# A nanobody against a halobacterial DUF7124 protein

The binder covers a long loop on a DUF7124 domain-containing protein from Halobacteria, along with parts of the neighboring helices and a strand. This surface mixes glutamates and arginines with nonpolar and aromatic side chains.

Target sequence: MPSNDLTLAVSLRALDELARPSRALEDAARWTSHLGIVSSEPSFIERRRVREAGYEQEFLSGPRTIEEALTSVRAHFDTARYVFVGTDETSEVVTRVPDWTYQSVTDAAAAADWRLTSTIDADEEWPYREKTRFE

Starting nanobody: DVQLVESGGGLVQPGGSLRLSCAASGFTFSDYRMGWFRQAPGKEREFIGSIGGSGRVIFYAVSEKGRFTISRDNSKNTLYLQMNSLRPEDTAVYYCAAKLFDSDDFVYDYWGQGTLVTVSS

The predicted pose of the binder on its target:
């Protein structure tokens, strides 16, 4: 795979499942040609979340649906591959957007060595402290 | 009044290096993603790479990875492109461009006039 001839779109919800989403975006920028964030949120919410989190990217959904945004991105950027990283509730989107491949954030994280919030090491204090709280 | 002014272009031999600068004024520099583009005669404008407002997140076109380095100095309102191992096919007019960090469109809002780089024996 020419691993660097790729347009990558990551949903805001997928970013919420990563332990270090800003670091994941910085990493992805090193091996993708284009990288952006898509969401079903209203444009002002999307912009606010991106700004507050400091998520740097090349494109956003804006007022478009995820399907509309992916269609526009495909028309604008010319790369060999187009991958949408999302969560299970958004997996259907790519059935209506030719040329895009869906990948779950779980699979993307495993492939890129990004940590999920749900897989934080069991030896870390968070899991033990939460369990202790419920005792 | 927004201005982007590129400099540092010129004639260089194959294998040589050049550092391009883009001086920005008229907007809050750190709020903008900056990009480098180039256009060879008879070809479409080509994306080289871009750098986020913080300078920490950098995207490169696949073909340029490893030879070109993008950086910015927000205290000097200046964007840089370091080009190494130059080849004749790098001959083009080089442009800097700016777009707002959280803009949802693909279009860069401001463009410089360009600086010519010629790579020839």
């Amino acid at each position: 795979m020419p691993s660097n001839d790729l347009t990558l779109a990551v949903s805001l919800r997928a970013l919420d499942e990563l332990a270090r989403p800003s670091r994941a975006l910085e990493d992805a920028a090193r091996w993708t040609s284009h990288l952006g964030i898509v969401s079903s949120e209203p444009s002002f919410i999307e912009r606010r979340r991106v700004r507050e989190a400091g998520y740097e990217q090349e494109f956003l959904s804006g007022p478009r649906t995820i399907e509309e945004a992916l269609t526009s991105v495909r028309a604008h950027f010319d790369t060999a591959r187009y991958v949408f990283v999302g969560t299970d509730e958004t997996s259907e989107v790519v059935t209506r957007v030719p040329d895009w491949t869906y990948q779950s954030v779980t699979d993307a994280a495993a492939a890129a060595d990004w940590r999920l919030t749900s897989t934080i090491d069991a030896d870390e204090e968070w899991p033990y402290r939460e369990k202790t709280r419920f005792e | 009044d927004v201005q982007l002014v590129e400099s540092g272009g010129g004639l260089v031999q194959p294998g040589g290096s050049l550092r391009l600068s883009c001086a920005a004024s008229g907007f809050t520099f750190s709020d903008y993603r900056m990009g480098w583009f180039r256009q060879a005669p008879g070809k479409e404008r080509e994306f080289i790479g871009s750098i986020g407002g913080s300078g920490r997140v950098i995207f490169y076109a696949v073909s340029e990875k490893g030879r070109f380095t993008i950086s910015r100095d927000n205290s000097k309102n200046t964007l840089y492109l370091q080009m190494n191992s130059l080849r004749p096919e790098d001959t083009a007019v080089y442009y800097c461009a700016a777009k707002l960090f959280d803009s949802d469109d693909f279009v860069y809002d401001y463009w410089g006039q360009g600086t010519l780089v010629t790579v020839s024996s």

Numbering runs sequentially along each chain and follows no antibody scheme. All structures here are computed, and every verdict on binding is a prediction drawn from a modeled interface, with nothing measured. Each variant is made from the best design so far, called the parent, and all changes are in the binder.

## The CDR3 aromatics

What does F101->V + F106->Y do? Predicted affinity decreases sharply. In the parent, F101 rests against target V50, Y55 and E56, and F106 against target F59, V73, H76 and F77. The variant has no reliable pose, and neither change can be blamed alone.

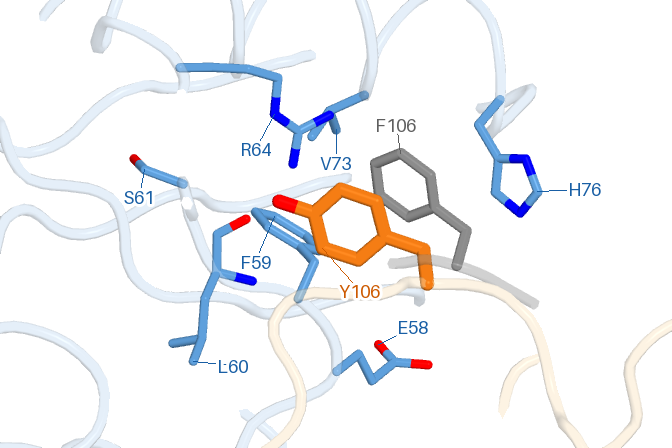
F106->Y overlaid on the parent's pose near target F59, V73 and H76, with the old side chain gray, the new one orange and target residues blue. Dashes in these pictures mark polar contacts in a single prediction; the description keeps to bonds found in a majority of the models.

How about F101->G + F106->Y? This pair is predicted to destabilize the complex greatly, leaving its geometry uncertain. Glycine removes the ring at 101 and may loosen the loop, though its effect is mixed with the tyrosine's.

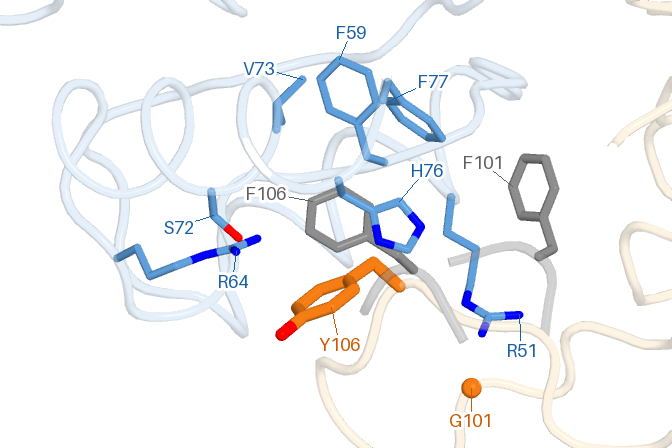
F101->G + F106->Y overlaid on the parent's pose near target R51, F59 and H76.

## CDR2 and its surroundings

What follows from V57->L? Predicted affinity decreases. The parent's valine touches target E26 and E56. Leucine is also nonpolar but longer, and with no dependable model of its contacts, the loss goes unexplained.

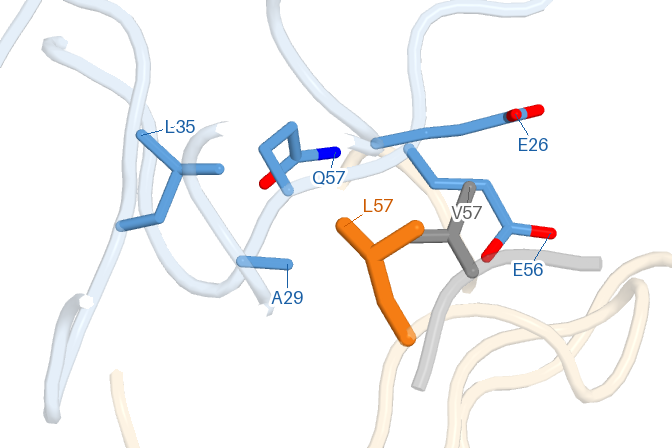
V57->L beside target E26, A29 and E56.

How does S50->D fare? It is predicted to destabilize the complex severely. Binder S50 only grazes target E58, so an aspartate might bring like charges together, although no clear pose emerges to support this.

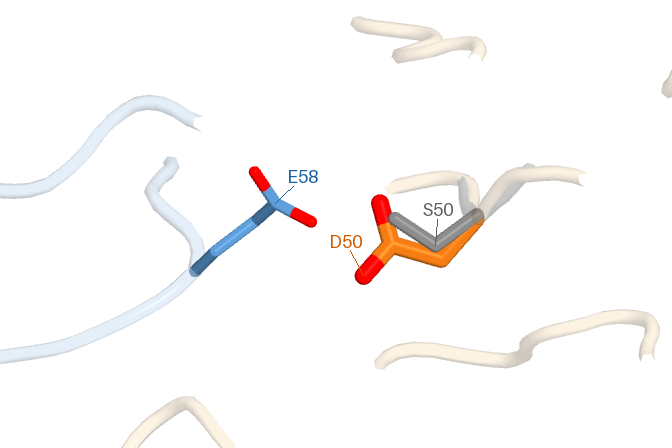
S50->D overlaid on the parent's pose beside target E58.

What happens with S54->T? Predicted affinity falls. Binder S54 hydrogen-bonds to target E56 through both backbone and side chain. Threonine keeps the hydroxyl, but its extra methyl may disturb that arrangement; the variant's placement is uncertain.

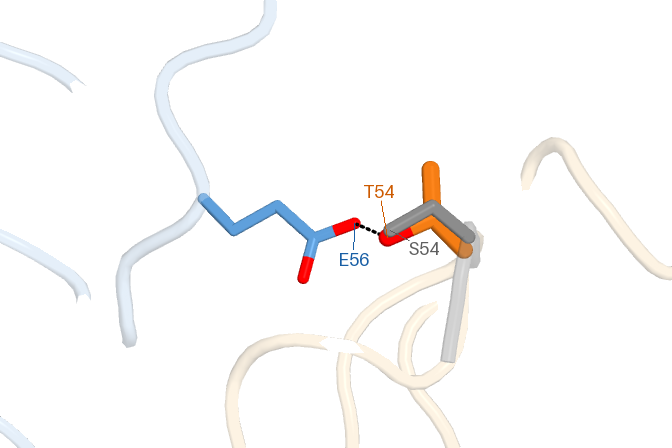
S54->T beside target E56.

And V57->N + D105->R? Predicted affinity drops steeply, and the binder finds no settled position. Asparagine puts a polar group where valine meets target E26 and E56, while arginine reverses the charge of a CDR3 residue with no consistent target contact. Either could be responsible.

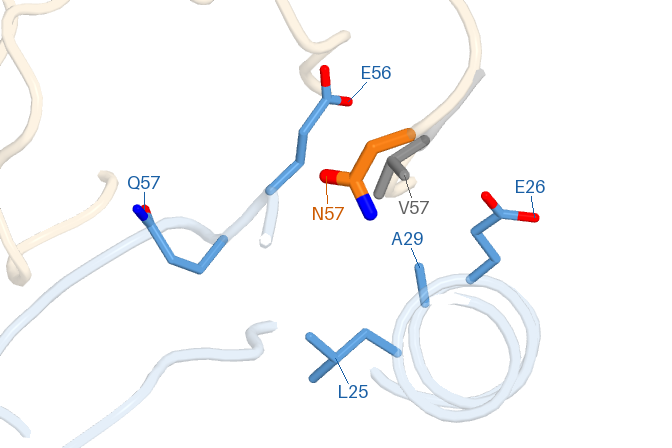
V57->N overlaid on the parent's pose near target E26, A29 and E56.

Where does V57->K + F101->Y lead? The pair is predicted to destabilize the complex strongly. Lysine brings a positive charge near target E26 and E56, and tyrosine adds a hydroxyl to the ring beside target V50. Without a trustworthy pose, the cause stays open.

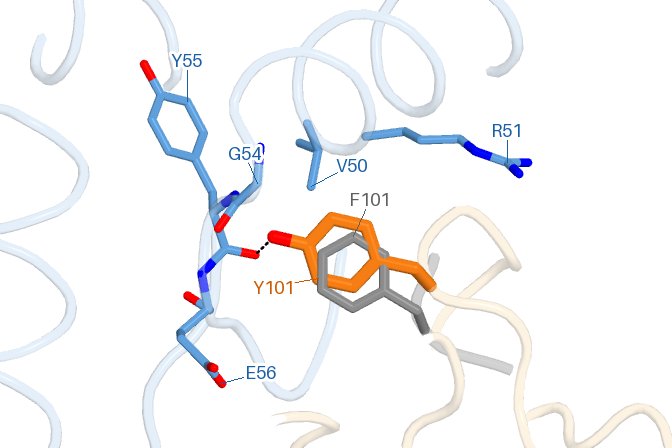
F101->Y near target V50, R51 and Y55.

What comes of G53->V + V57->Q? Predicted affinity increases, and this variant becomes the parent. Binder V53 keeps the backbone hydrogen bond to target E56 and adds packing against it. The new glutamine touches target A29 and E56 and hydrogen-bonds to the backbone of target E56 and Q57. Binder K65 also reaches target S3. A closer fit around target E56 may explain the gain, but the credit cannot be divided.

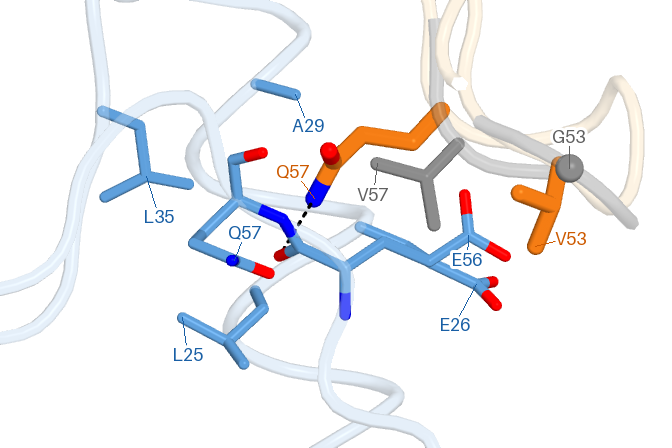
G53->V + V57->Q near target A29, E56 and Q57.

## Contacts with the target's helices

What is the effect of F106->E? Predicted affinity decreases greatly, with no convincing pose. The parent's ring lies among target F59, S72, V73 and H76. A carboxylate is costly to remove from water and probably suits this partly nonpolar patch poorly.

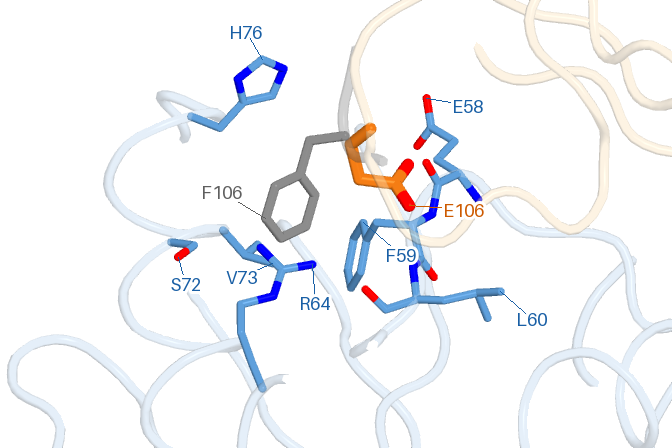
F106->E overlaid on the parent's pose near target F59, S72, V73 and H76.

How does the complex respond to Q57->M? The change is predicted to stabilize it and is carried forward. The glutamine's hydrogen bonds disappear, as does the contact of binder K65 with target S3, but methionine spans target L25, E26, A29 and E56. Its flexible, nonpolar chain plausibly compensates by packing along the helix.

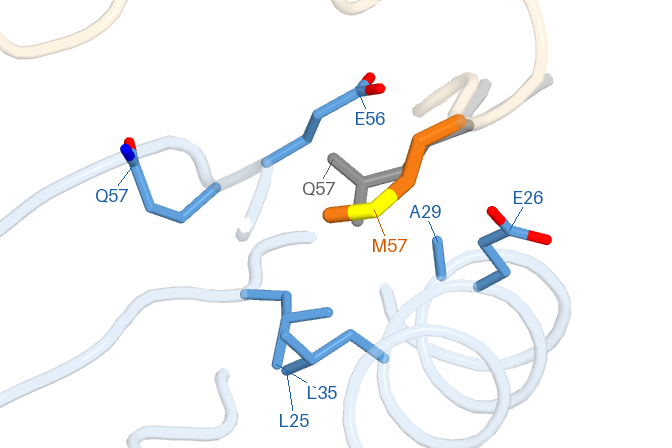
Q57->M near target L25, E26, A29 and E56.

## Along the target's long loop

What does G52->N bring? It brings a large decrease in predicted affinity. Binder G52 just brushes target E56, and the asparagine variant cannot be placed reliably, so the contacts do not explain the loss.

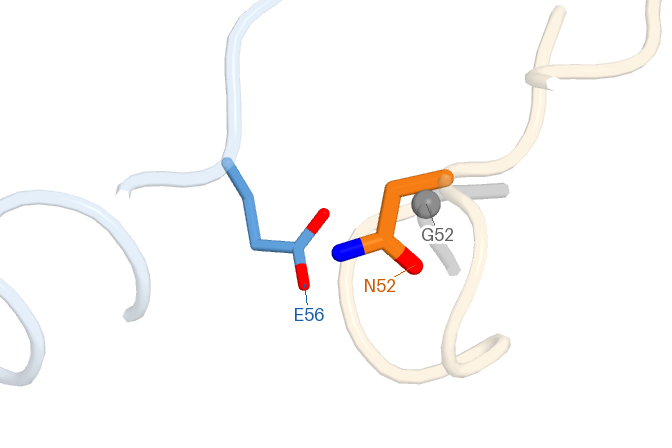
G52->N beside target E56.

What about D104->Y in CDR3? Predicted affinity increases, and the parent now carries tyrosine. Aspartate touches target G62 and makes a backbone hydrogen bond to target R64. Tyrosine gives up that bond but lies along target L60 through R64, while binder R33 gains contact with target E58. Broader packing, removal of the charge, or both may help.

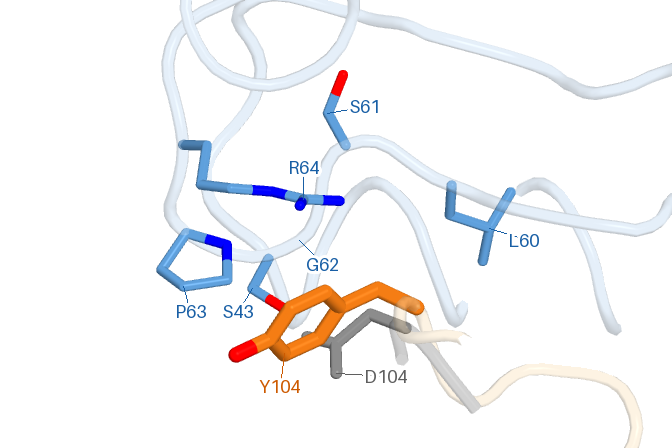
D104->Y alongside target L60 through R64.

How does Y104->R compare? It is predicted to destabilize the complex markedly. Arginine still meets target L60, G62 and P63 but loses S61 and R64. A positive charge near target R64 is a plausible source of strain.

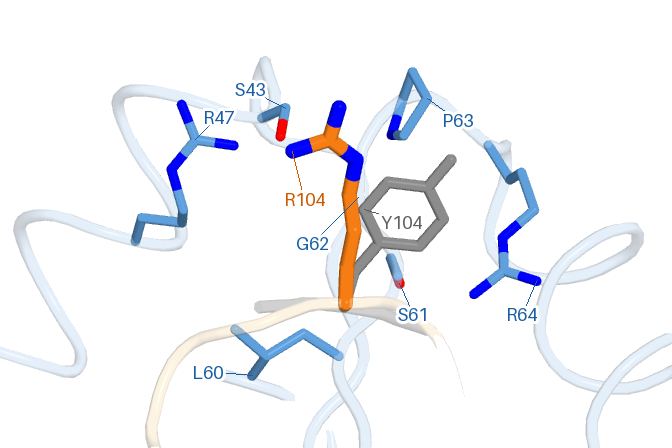
Y104->R near target R47 and L60 through R64.

And Y104->S? Predicted affinity holds about level, and the parent keeps tyrosine. Serine retains packing only with target L60 but restores the backbone hydrogen bond to target R64. Elsewhere, binder V62 gains contact with target D5, and binder F106 loses target F59. Since so small a residue suffices, lack of charge may matter more here than a ring.

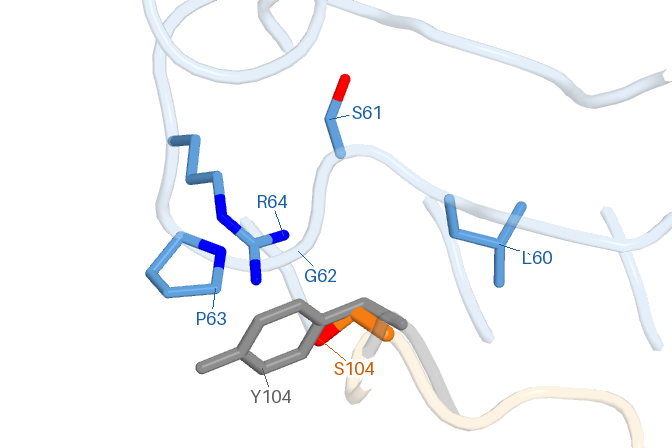
Y104->S alongside target L60 through R64.

## The CDR3 and CDR2 contact patches

What does F106->Y do alone? Predicted affinity is essentially unchanged, so phenylalanine stays. Tyrosine keeps target H76 and F77 and loses packing with target F59 and V73, perhaps offset by a hydrogen bond to target S72. This points toward position 101 as the trouble in the earlier pairs containing F106->Y, although their parent differs.

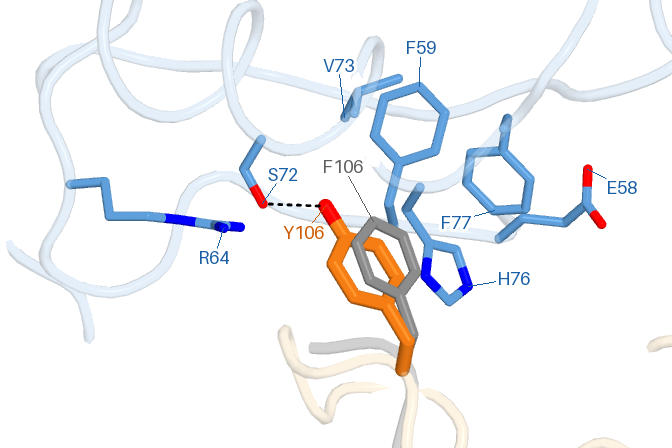
F106->Y near target F59, S72, H76 and F77.

What results from M57->V? It is predicted neither to stabilize nor to destabilize the complex appreciably, and is not kept. Valine holds target E26 and E56 while losing L25 and A29, so those contacts seem dispensable in this parent.

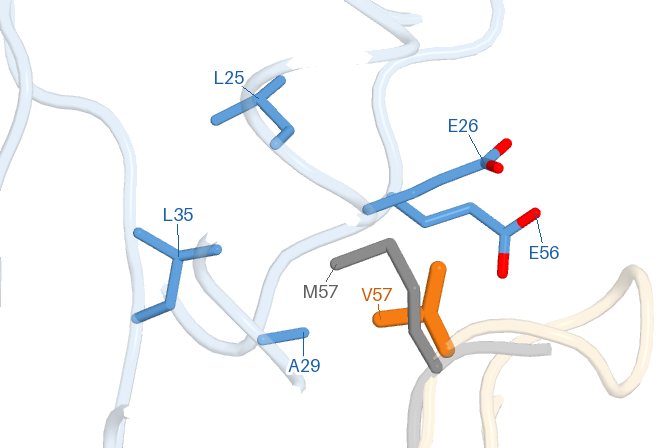
M57->V near target L25, E26, A29 and E56.

How does G52->E turn out? Predicted affinity stays about the same, and glycine remains. Glutamate leans on target E56, which glycine scarcely reaches, while binder V53 loses its backbone hydrogen bond to that residue. Bulk alone therefore seems unable to explain the asparagine result, though the parent has since changed.

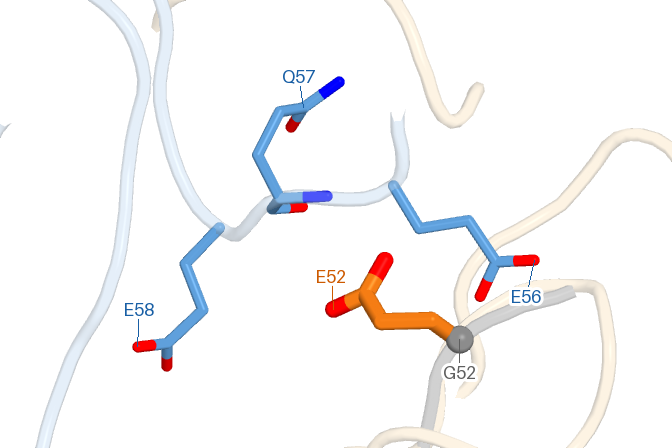
G52->E near target E56, Q57 and E58.

What happens with M57->L? Predicted affinity hardly moves, and the parent stands. Leucine touches target L25, E26, A29 and E56, just as methionine does. Because it fares worse than valine in the starting design, the preference at 57 appears to depend on the rest of the binder.

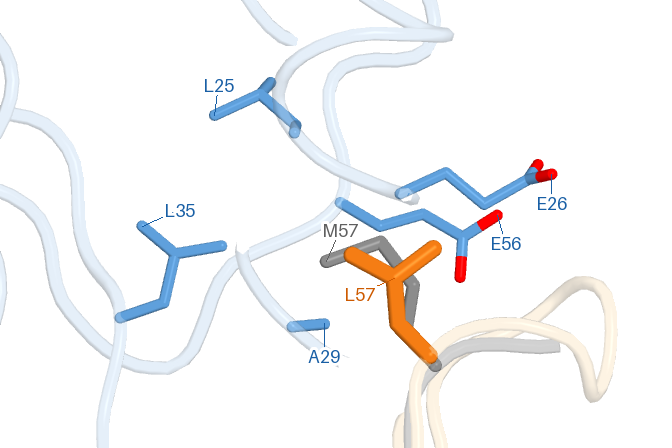
M57->L near target L25, E26, A29 and E56.

## The whole interface

The best design in the series carries G53->V + V57->M + D104->Y. Its interface is modeled with confidence, and its predicted affinity is far above that of the start.

Final sequence: DVQLVESGGGLVQPGGSLRLSCAASGFTFSDYRMGWFRQAPGKEREFIGSIGVSGRMIFYAVSEKGRFTISRDNSKNTLYLQMNSLRPEDTAVYYCAAKLFDSYDFVYDYWGQGTLVTVSS

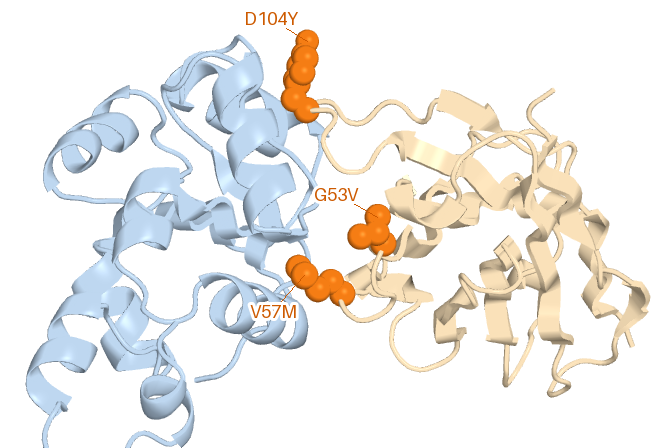
The final complex, with the target pale blue, the binder pale orange and side chains that differ from the start as orange spheres.

In CDR2, the predictions favor a close fit around target E56, with serine at 54 for hydrogen bonding and valine at 53, whose contribution is never isolated. Position 57 suits a nonpolar side chain, and methionine, valine and leucine are comparable in the final setting. In CDR3, they favor phenylalanine at 101, an uncharged tyrosine or serine at 104, and an aromatic ring at 106.

Unvaried binder residues complete the modeled interface: R56 forms a salt bridge with target E26, D102 pairs with target R47 and R51, R33 hydrogen-bonds to the backbone of target Q57, and binder F59 covers target A29, H34, L35 and E58.

The predictions argue against aspartate at binder position 50, asparagine at 52, threonine at 54, arginine at 104 and glutamate at 106. Replacing F101 also looks risky, though that evidence comes only from paired changes.